The site on this target, a putative TetR-family transcriptional regulator from Actinomycetota, posed a mixed chemical problem: a binder had to cover exposed hydrophobic loop residues while accommodating the acidic and basic side chains of nearby helices.

Target sequence: MGRPSMAAERTEQIMQATGRCLRKSGLAGTTLERVAEESGLSRSHVRHYVGNRDDLLRGFAGWLYTGYQAEFIDRIAAAPDREKLAIMMDYLFSSGFLPISDDDTVIRELITAGIADAGIRSTMQGHYTRAIQAVEDAIAAEHPDVASGARRTVAYGLWCLAMGNSMMAELQLPVASGGLVRTAAEALLEKVSHTSPPGTASSPAAAPMR

Starting minibinder, 76 residues: NRRRVEREARITAKEVAADYMEKNPGVDYPEALKEFKKFFKKQIEKIDDMFDNGVKNIDLDEFRKKMRKLAKDFLS

Backbone model:
């Protein structure tokens, strides 16, 4: 409704330029000087709006993941319960993790930076916690009788499969097509997808074996 | 608005690519992925040019329809 402020417009400009710098030059090559050059702003303006290089990278991580929150988390939350599981599975294993944008390289640079920078790490932890919760919620919408511990275990596994497959697909491994990872994900999902026939779902005979 | 349009372009390109690969299981996956990366990069450059030249208002539904048509034509 309202027009964004000048500061918001400048911050958006800087964040997009930062993404381009990361894709072109990696983390090491992303400096206030390079971002200024890429954004068409002076180094003083970049510093004024976003701060030093550490502030820039922390702000960029938050900016980038806000976009992915809208793309995945909010989409699942808004969908009818009966559609949530299918939307989640299609995103993770058919479309959303296909590495056809340069953003996948940026995400890997940020993961590396988060090893050393607690601010970047905290932002990423927040996003992935919410993303995994969205996966868990999609499972719960389809399978409401499943124990929360089993549901969370499967949700984390599905997330790890999607992340790992995206990395392999970025390397252009031929087996990294959507088919194999989806089959693996469906096999994992079967652990919580059983029907509840009379008298079997909570039977001690079904649970205690290791 | 630029960020929203670029997000929609990314989502659409991924959905079209996934649909294409599903319907063409014999496709050379690395080569198809390479072509979709090329297509998406071109679309982002066009979107950036539009906003750099002062475009401020885009109908997102019409934009998605145009993107799907362009992606379909690209692979025909």
């Amino acid at each position: 409704m309202g027009r964004p402020s000048m500061a918001a417009e400048r911050t958006e400009q800087i964040m997009q330029a930062t993404g381009r710098c990361l894709r072109k030059s990696g983390l090491a090559g992303t400096t206030l000087e390079r971002v200024a050059e890429e954004s068409g702003l002076s180094r003083s303006h970049v510093r004024h709006y976003v701060g030093n290089r550490d502030d820039l990278l922390r702000g960029f991580a938050g900016w980038l993941y806000t976009g992915y929150q809208a793309e995945f988390i909010d989409r699942i939350a808004a969908a009818p319960d009966r559609e949530k599981l299918a939307i989640m599975m299609d995103y993770l294993f058919s479309s959303g993790f296909l590495p056809i944008s340069d953003d996948d390289t940026v995400i890997r640079e940020l993961i590396t930076a988060g090893i050393a920078d607690a601010g970047i790490r905290s932002t990423m932890q927040g996003h992935y916690t919410r993303a995994i919760q969205a996966v868990e919620d999609a499972i719960a919408a389809e399978h409401p009788d499943v124990a929360s511990g089993a549901r969370r275990t499967v949700a984390y596994g599905l997330w790890c499969l999607a992340m790992g497959n995206s990395m392999m697909a970025e390397l252009q491994l031929p087996v990294a097509s959507g088919g194999l990872v989806r089959t693996a994900a469906e096999a994992l999902l079967e652990k919580v997808s059983h029907t509840s026939p009379p008298g079997t779902a909570s039977s001690p005979a079904a649970a205690p074996m290791r | 608005n630029r960020r929203r349009v670029e997000r929609e372009a990314r989502i659409t390109a991924k959905e079209v690519a996934a649909d294409y690969m599903e319907k063409n299981p014999g496709v050379d996956y690395p080569e198809a992925l390479k072509e979709f990366k090329k297509f998406f990069k071109k679309q982002i450059e066009k979107i950036d040019d539009m906003f750099d030249n002062g475009v401020k208002n885009i109908d997102l539904d019409e934009f998605r329809k145009k993107m799907r048509k362009l992606a379909k034509d690209f692979l025909s």

Initially, the binder's first helix ran past target Trp63, Glu71 and Ser95, while its second covered target Pro99 and Ile100 and reached the loop around Pro174. Each variant was made from, and compared with, the best design so far, called the baseline. Nothing was measured in the lab; every structure and outcome was computed.

## Variant 1

The variant with arginine in place of Glu15 and aspartate in place of Ala17 lost much of its predicted affinity. The original first-helix residues had only grazed the target, Glu15 at Arg75 and Ser95, and Ala17 at Leu98. The variant could not be placed reliably, so contacts offered no explanation, though a carboxylate beside target Leu98 may have been unfavorable.

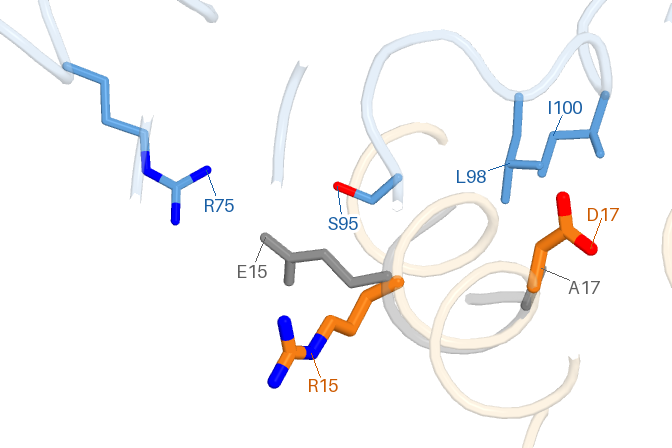
Arginine in place of Glu15 and aspartate in place of Ala17, overlaid on the earlier pose, with old side chains gray, new ones orange and target Arg75, Ser95, Leu98 and Ile100 blue. These views use one predicted model apiece and draw its polar contacts as dashes; a bond that most other predictions lack is treated as absent in the text.

## Variant 2

For tyrosine in place of Arg2 and leucine in place of Ala17, binding was expected to rise. Both first-helix positions went from marginal contact to packing, Tyr2 against target Gln16 and Leu17 against target Leu98. Binder Met21, Tyr29 and Phe40 also gained nonpolar contacts, perhaps outweighing the loss of binder Arg10's contacts with target Ser101 and Asp103. Both mutations entered the baseline, their separate contributions unknown.

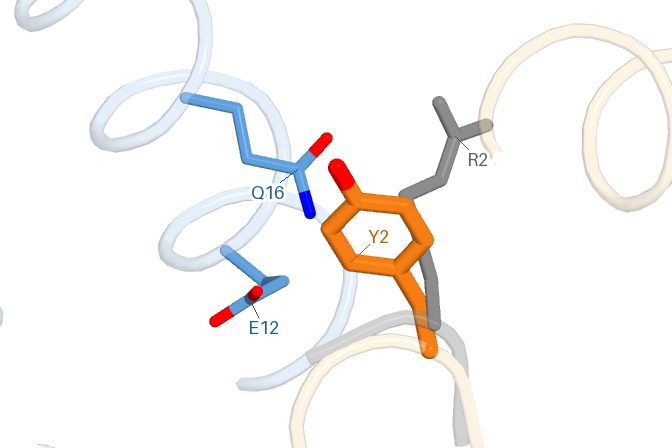
Tyrosine in place of Arg2, with target Glu12 and Gln16.

## Variant 3

Glutamine in place of Arg3 was tried, and modelled binding rose. Like the arginine, it lay against target Trp63 and hydrogen-bonded to that residue's backbone, but it no longer reached target Glu12. A shorter, neutral donor may have made the same bond at a lower cost in desolvation and flexibility. The mutation was carried forward.

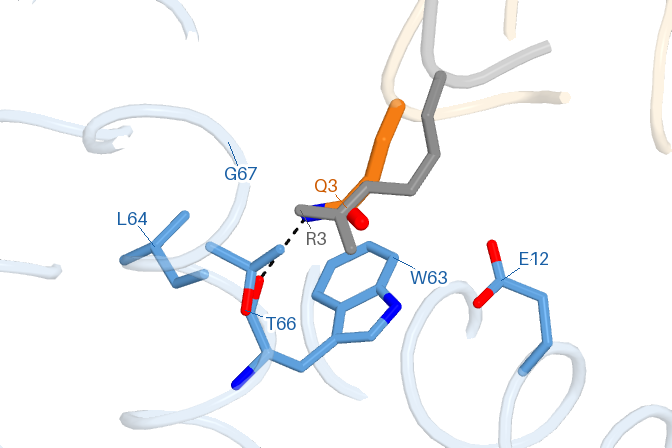
Glutamine in place of Arg3, with target Glu12, Trp63 and Thr66.

## Variant 4

The binder with phenylalanine in place of Tyr2, valine in place of Ala13 and isoleucine in place of Leu17 was a far weaker predicted hit than the baseline. Previously, Tyr2 had rested on target Gln16 and Trp63, Leu17 on target Leu98, and Ala13 had skimmed target Ile100. No dependable pose emerged, but two beta-branched residues might have destabilized the first helix.

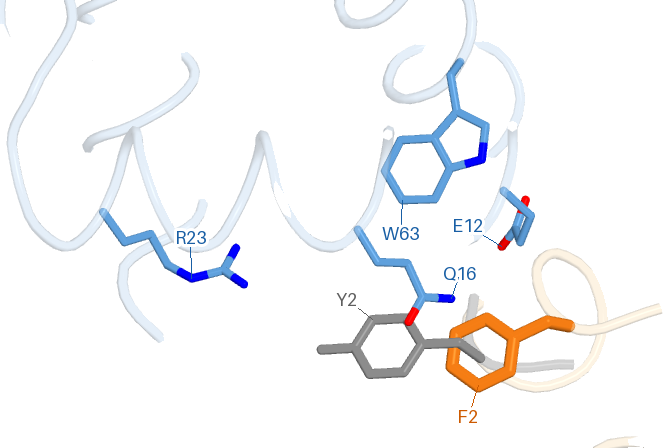
Phenylalanine in place of Tyr2, with target Gln16, Arg23 and Trp63.

## Variant 5

With glycine in place of Pro30, the computed interaction kept roughly the strength of the baseline. This second-helix proline had leaned on target Gln172 and Pro174, whereas glycine only brushed Gln172. A regained contact between binder Tyr29 and target Ala169 may have compensated. Proline stayed.

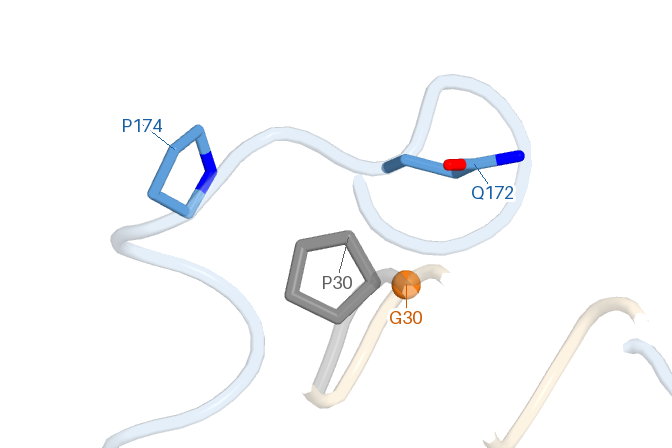
Glycine in place of Pro30, with target Gln172 and Pro174.

## Variant 6

The variant with arginine in place of both Glu6 and Tyr29 seemed, in prediction, to bind less strongly than the baseline. Arg6 turned a repulsion with target Asp103 into a salt bridge, although it approached the positive target Arg23. On the second helix, Arg29 kept tyrosine's contact with target Ser177 and added a hydrogen bond to its backbone. These contacts did not clearly explain the decline.

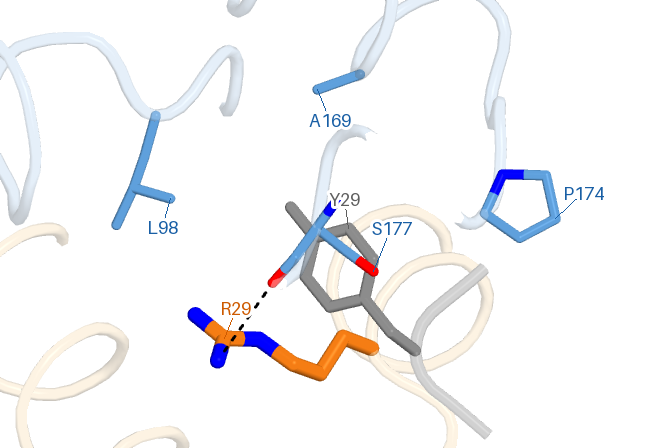
Arginine in place of Tyr29, with target Leu98, Ala169, Pro174 and Ser177.

## Variant 7

The variant with tryptophan in place of both Leu17 and Met21, and leucine in place of Phe51, lost predicted affinity heavily. Leu17 had sat against target Leu98, Met21 had lacked a steady partner, and Phe51 had just reached target Gln16. The new binding mode was uncertain, though two bulky rings a helical turn apart could have crowded the target's Leu98 loop.

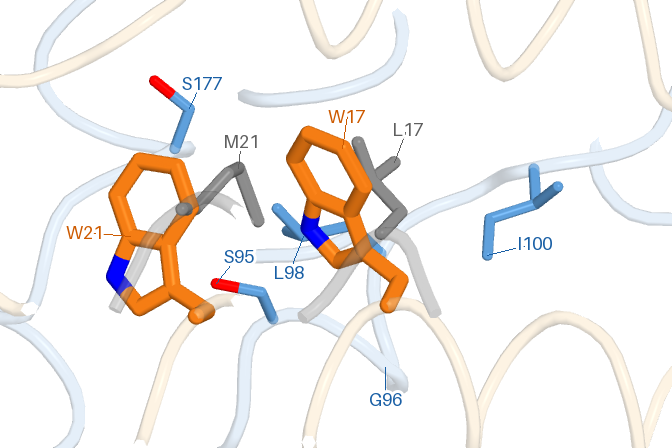
Tryptophan in place of Leu17 and Met21, with target Ser95, Leu98 and Ile100.

## Variant 8

For arginine in place of both Gln3 and Tyr29, binding was expected to fall. Arg3 preserved the contacts with target Trp63, and Arg29 again bonded to the backbone of target Ser177, but binder Arg10 left target Tyr68. Undoing the earlier gain at position 3 probably contributed.

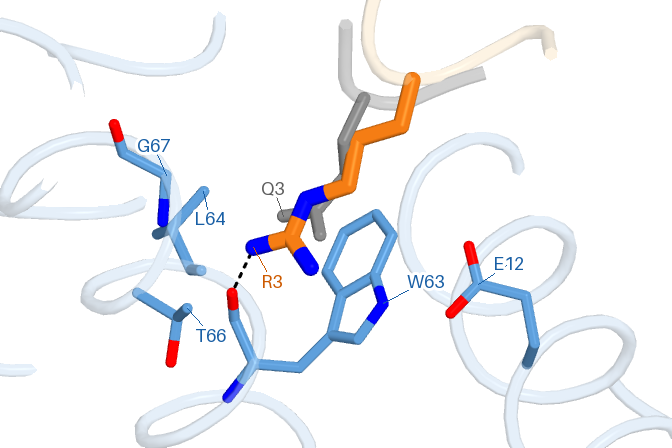
Arginine in place of Gln3, with target Glu12, Trp63 and Thr66.

## Variant 9

Threonine in place of Met21, glutamate in place of Lys37 and asparagine in place of Asp52 were tried, and modelled binding dropped sharply. Only Lys37, on the second helix, had made firm contact, against target Ile100. No trustworthy pose resulted, so repulsion between Glu37 and the target's acidic residues remained a guess.

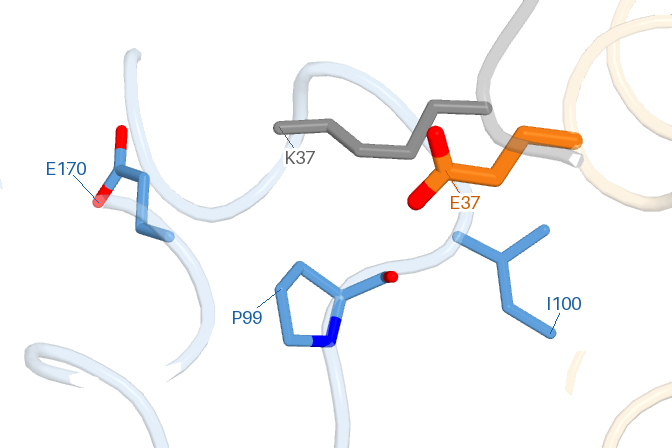
Glutamate in place of Lys37, with target Pro99, Ile100 and Glu170.

## Variant 10

The binder with methionine in place of Gln3 and tyrosine in place of Asp48 was a weaker predicted hit than the baseline. Met3 touched target Trp63 and Thr66, but its side chain could not donate the backbone hydrogen bond. That loss may have outweighed gains at position 48, where faint contacts gave way to packing against target Gln16 and Arg20 and a hydrogen bond to the latter.

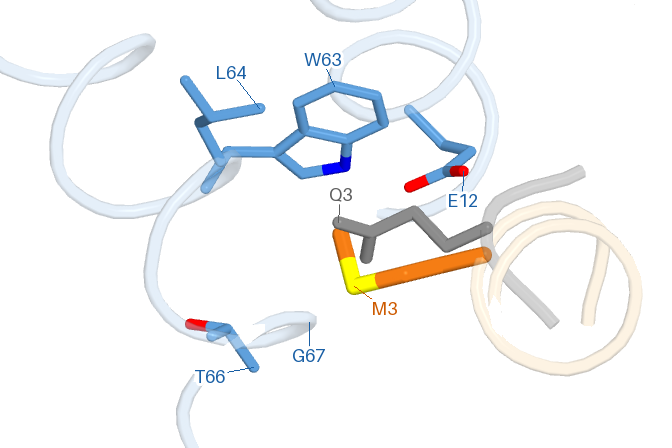
Methionine in place of Gln3, with target Trp63 and Thr66.

## Variant 11

With alanine in place of Lys34, the computed interaction stayed about as strong as the baseline's. Either residue only skimmed target Gln172, suggesting that this second-helix side chain mattered little, although binder Pro30 lost touch with target Pro174. Lysine was retained.

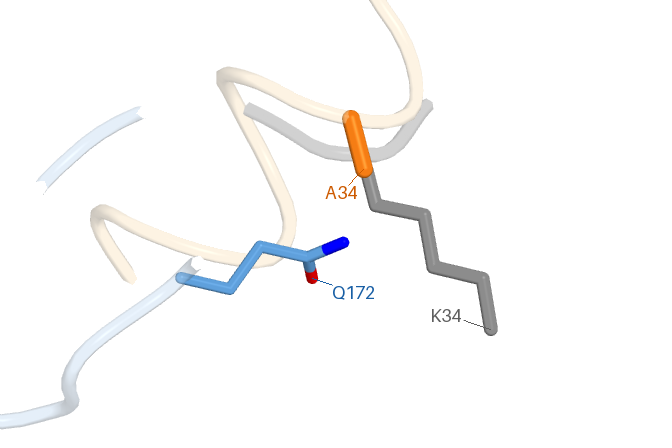
Alanine in place of Lys34, with target Gln172.

## Variant 12

The variant with phenylalanine in place of Leu17 and valine in place of Phe36 appeared, by computation, to bind less strongly than the baseline. Phe17 merely grazed target Leu98 and Ile100, suggesting a poorer fit than leucine's against Leu98. Val36 still met target Ile100, with a smaller side chain, and binder Lys41 lost its salt bridge to target Asp102.

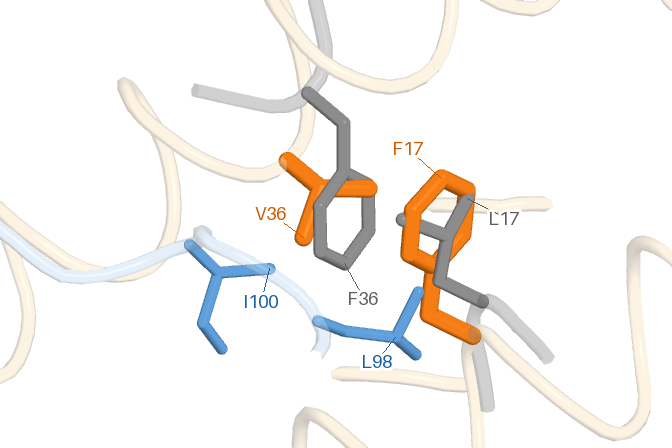
Phenylalanine in place of Leu17 and valine in place of Phe36, with target Leu98 and Ile100.

## Variant 13

The variant with methionine in place of Gln3 and isoleucine in place of Arg10 lost a great deal of predicted affinity. Met3 again lacked the hydrogen bond to target Trp63, and Ile10 gave up the salt bridge to target Glu71 and the packing against target Tyr68. Binder Pro30 also disengaged. New salt bridges from binder Arg7 and Glu15 apparently could not compensate.

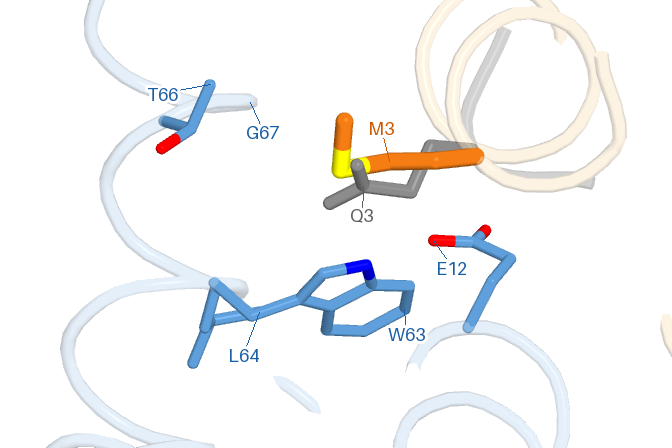
Methionine in place of Gln3, with target Glu12, Trp63 and Thr66.

## Variant 14

For arginine in place of Glu6, glutamate in place of Ile44 and alanine in place of Asp52, binding was expected to rise. Arg6 again paired with target Asp103. Ile44 had hardly touched target Arg23, whereas Glu44 hydrogen-bonded to target Ser101, despite the nearby target Asp102 and Asp103. Ala52 lost a faint contact with target Arg20, and binder Lys14 gained a salt bridge to target Glu71. The richer polar network plausibly helped, and all three mutations joined the baseline.

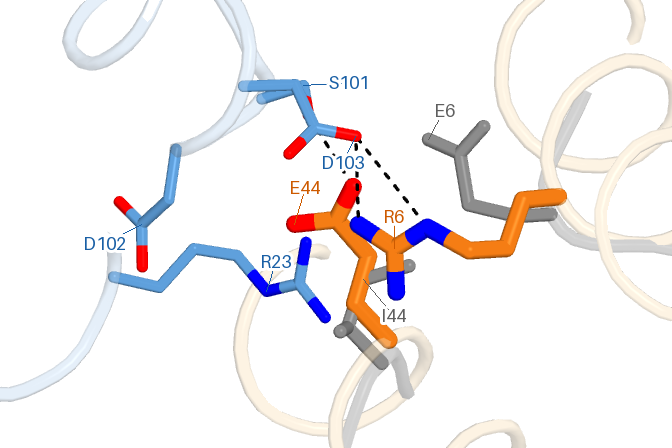
Glutamate in place of Ile44 and arginine in place of Glu6, with target Arg23, Ser101, Asp102 and Asp103.

## Variant 15

Aspartate in place of Tyr2 and leucine in place of Ala13 were tried, and modelled binding fell steeply. Asp2 hydrogen-bonded to target Gln16 but lost tyrosine's packing against target Trp63 and its hydrogen bond to target Arg23. Leu13, like alanine, scarcely met target Ile100. Binder Arg6 lost its salt bridge and Glu44 its hydrogen bond, suggesting a wider disturbance.

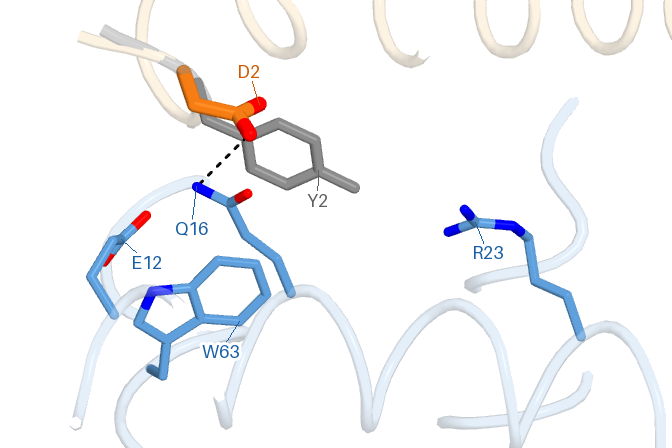
Aspartate in place of Tyr2, with target Gln16, Arg23 and Trp63.

## Variant 16

The binder with histidine in place of Tyr20 was predicted to be a hit comparable to the baseline. Neither residue at this first-helix position made lasting contact with the target, which probably explained the indifference. Tyrosine stayed.

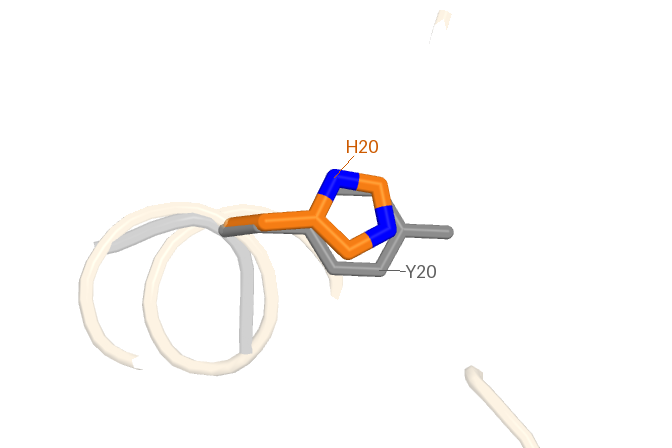
Histidine in place of Tyr20, with no target residue near enough to show.

## What the target wanted

The best design was variant 14, predicted to bind far better than the start. It carried the new residues Tyr2, Gln3, Arg6, Leu17, Glu44 and Ala52.

Final sequence: NYQRVRREARITAKEVLADYMEKNPGVDYPEALKEFKKFFKKQEEKIDDMFANGVKNIDLDEFRKKMRKLAKDFLS

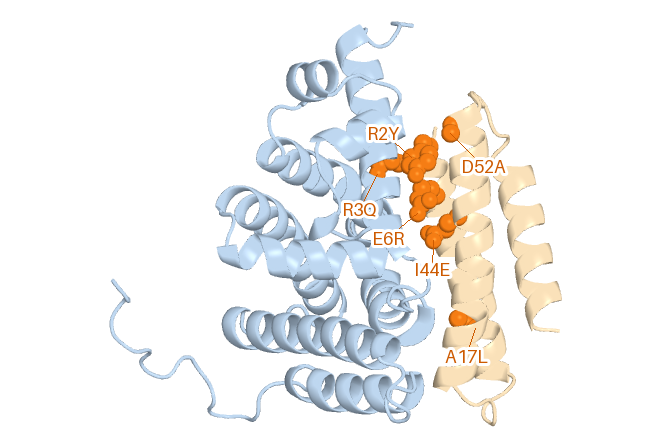
The final complex, with the target pale blue, the binder pale orange and the mutated side chains as orange spheres.

On the binder's first helix, the predictions favored a hydrogen-bonding aromatic at position 2, for target Gln16, Arg23 and Trp63, and a neutral donor at 3, for the Trp63 backbone. They favored positive residues at 6, 10 and 14, facing target Asp103 and Glu71, and leucine at 17, against target Leu98. Only the gain from Gln3 was isolated; the other preferences were inferred from combined mutations and modelled contacts.

On the second helix, the favored design covered target Pro99 and Ile100 with binder Leu33, Phe36, Lys37 and Phe40. Binder Lys41, Glu44 and Asp48 supplied polar partners for target Asp102, Ser101 and Arg23, respectively. Binder positions 20, 30 and 34 each tolerated the one substitution tried.

The predictions disfavored variants that removed the polar contacts at binder positions 2, 3 or 10, put acidic, beta-branched or aromatic residues at 17, placed arginine at 29 or reversed the charge at 37, although each such mutation came with others.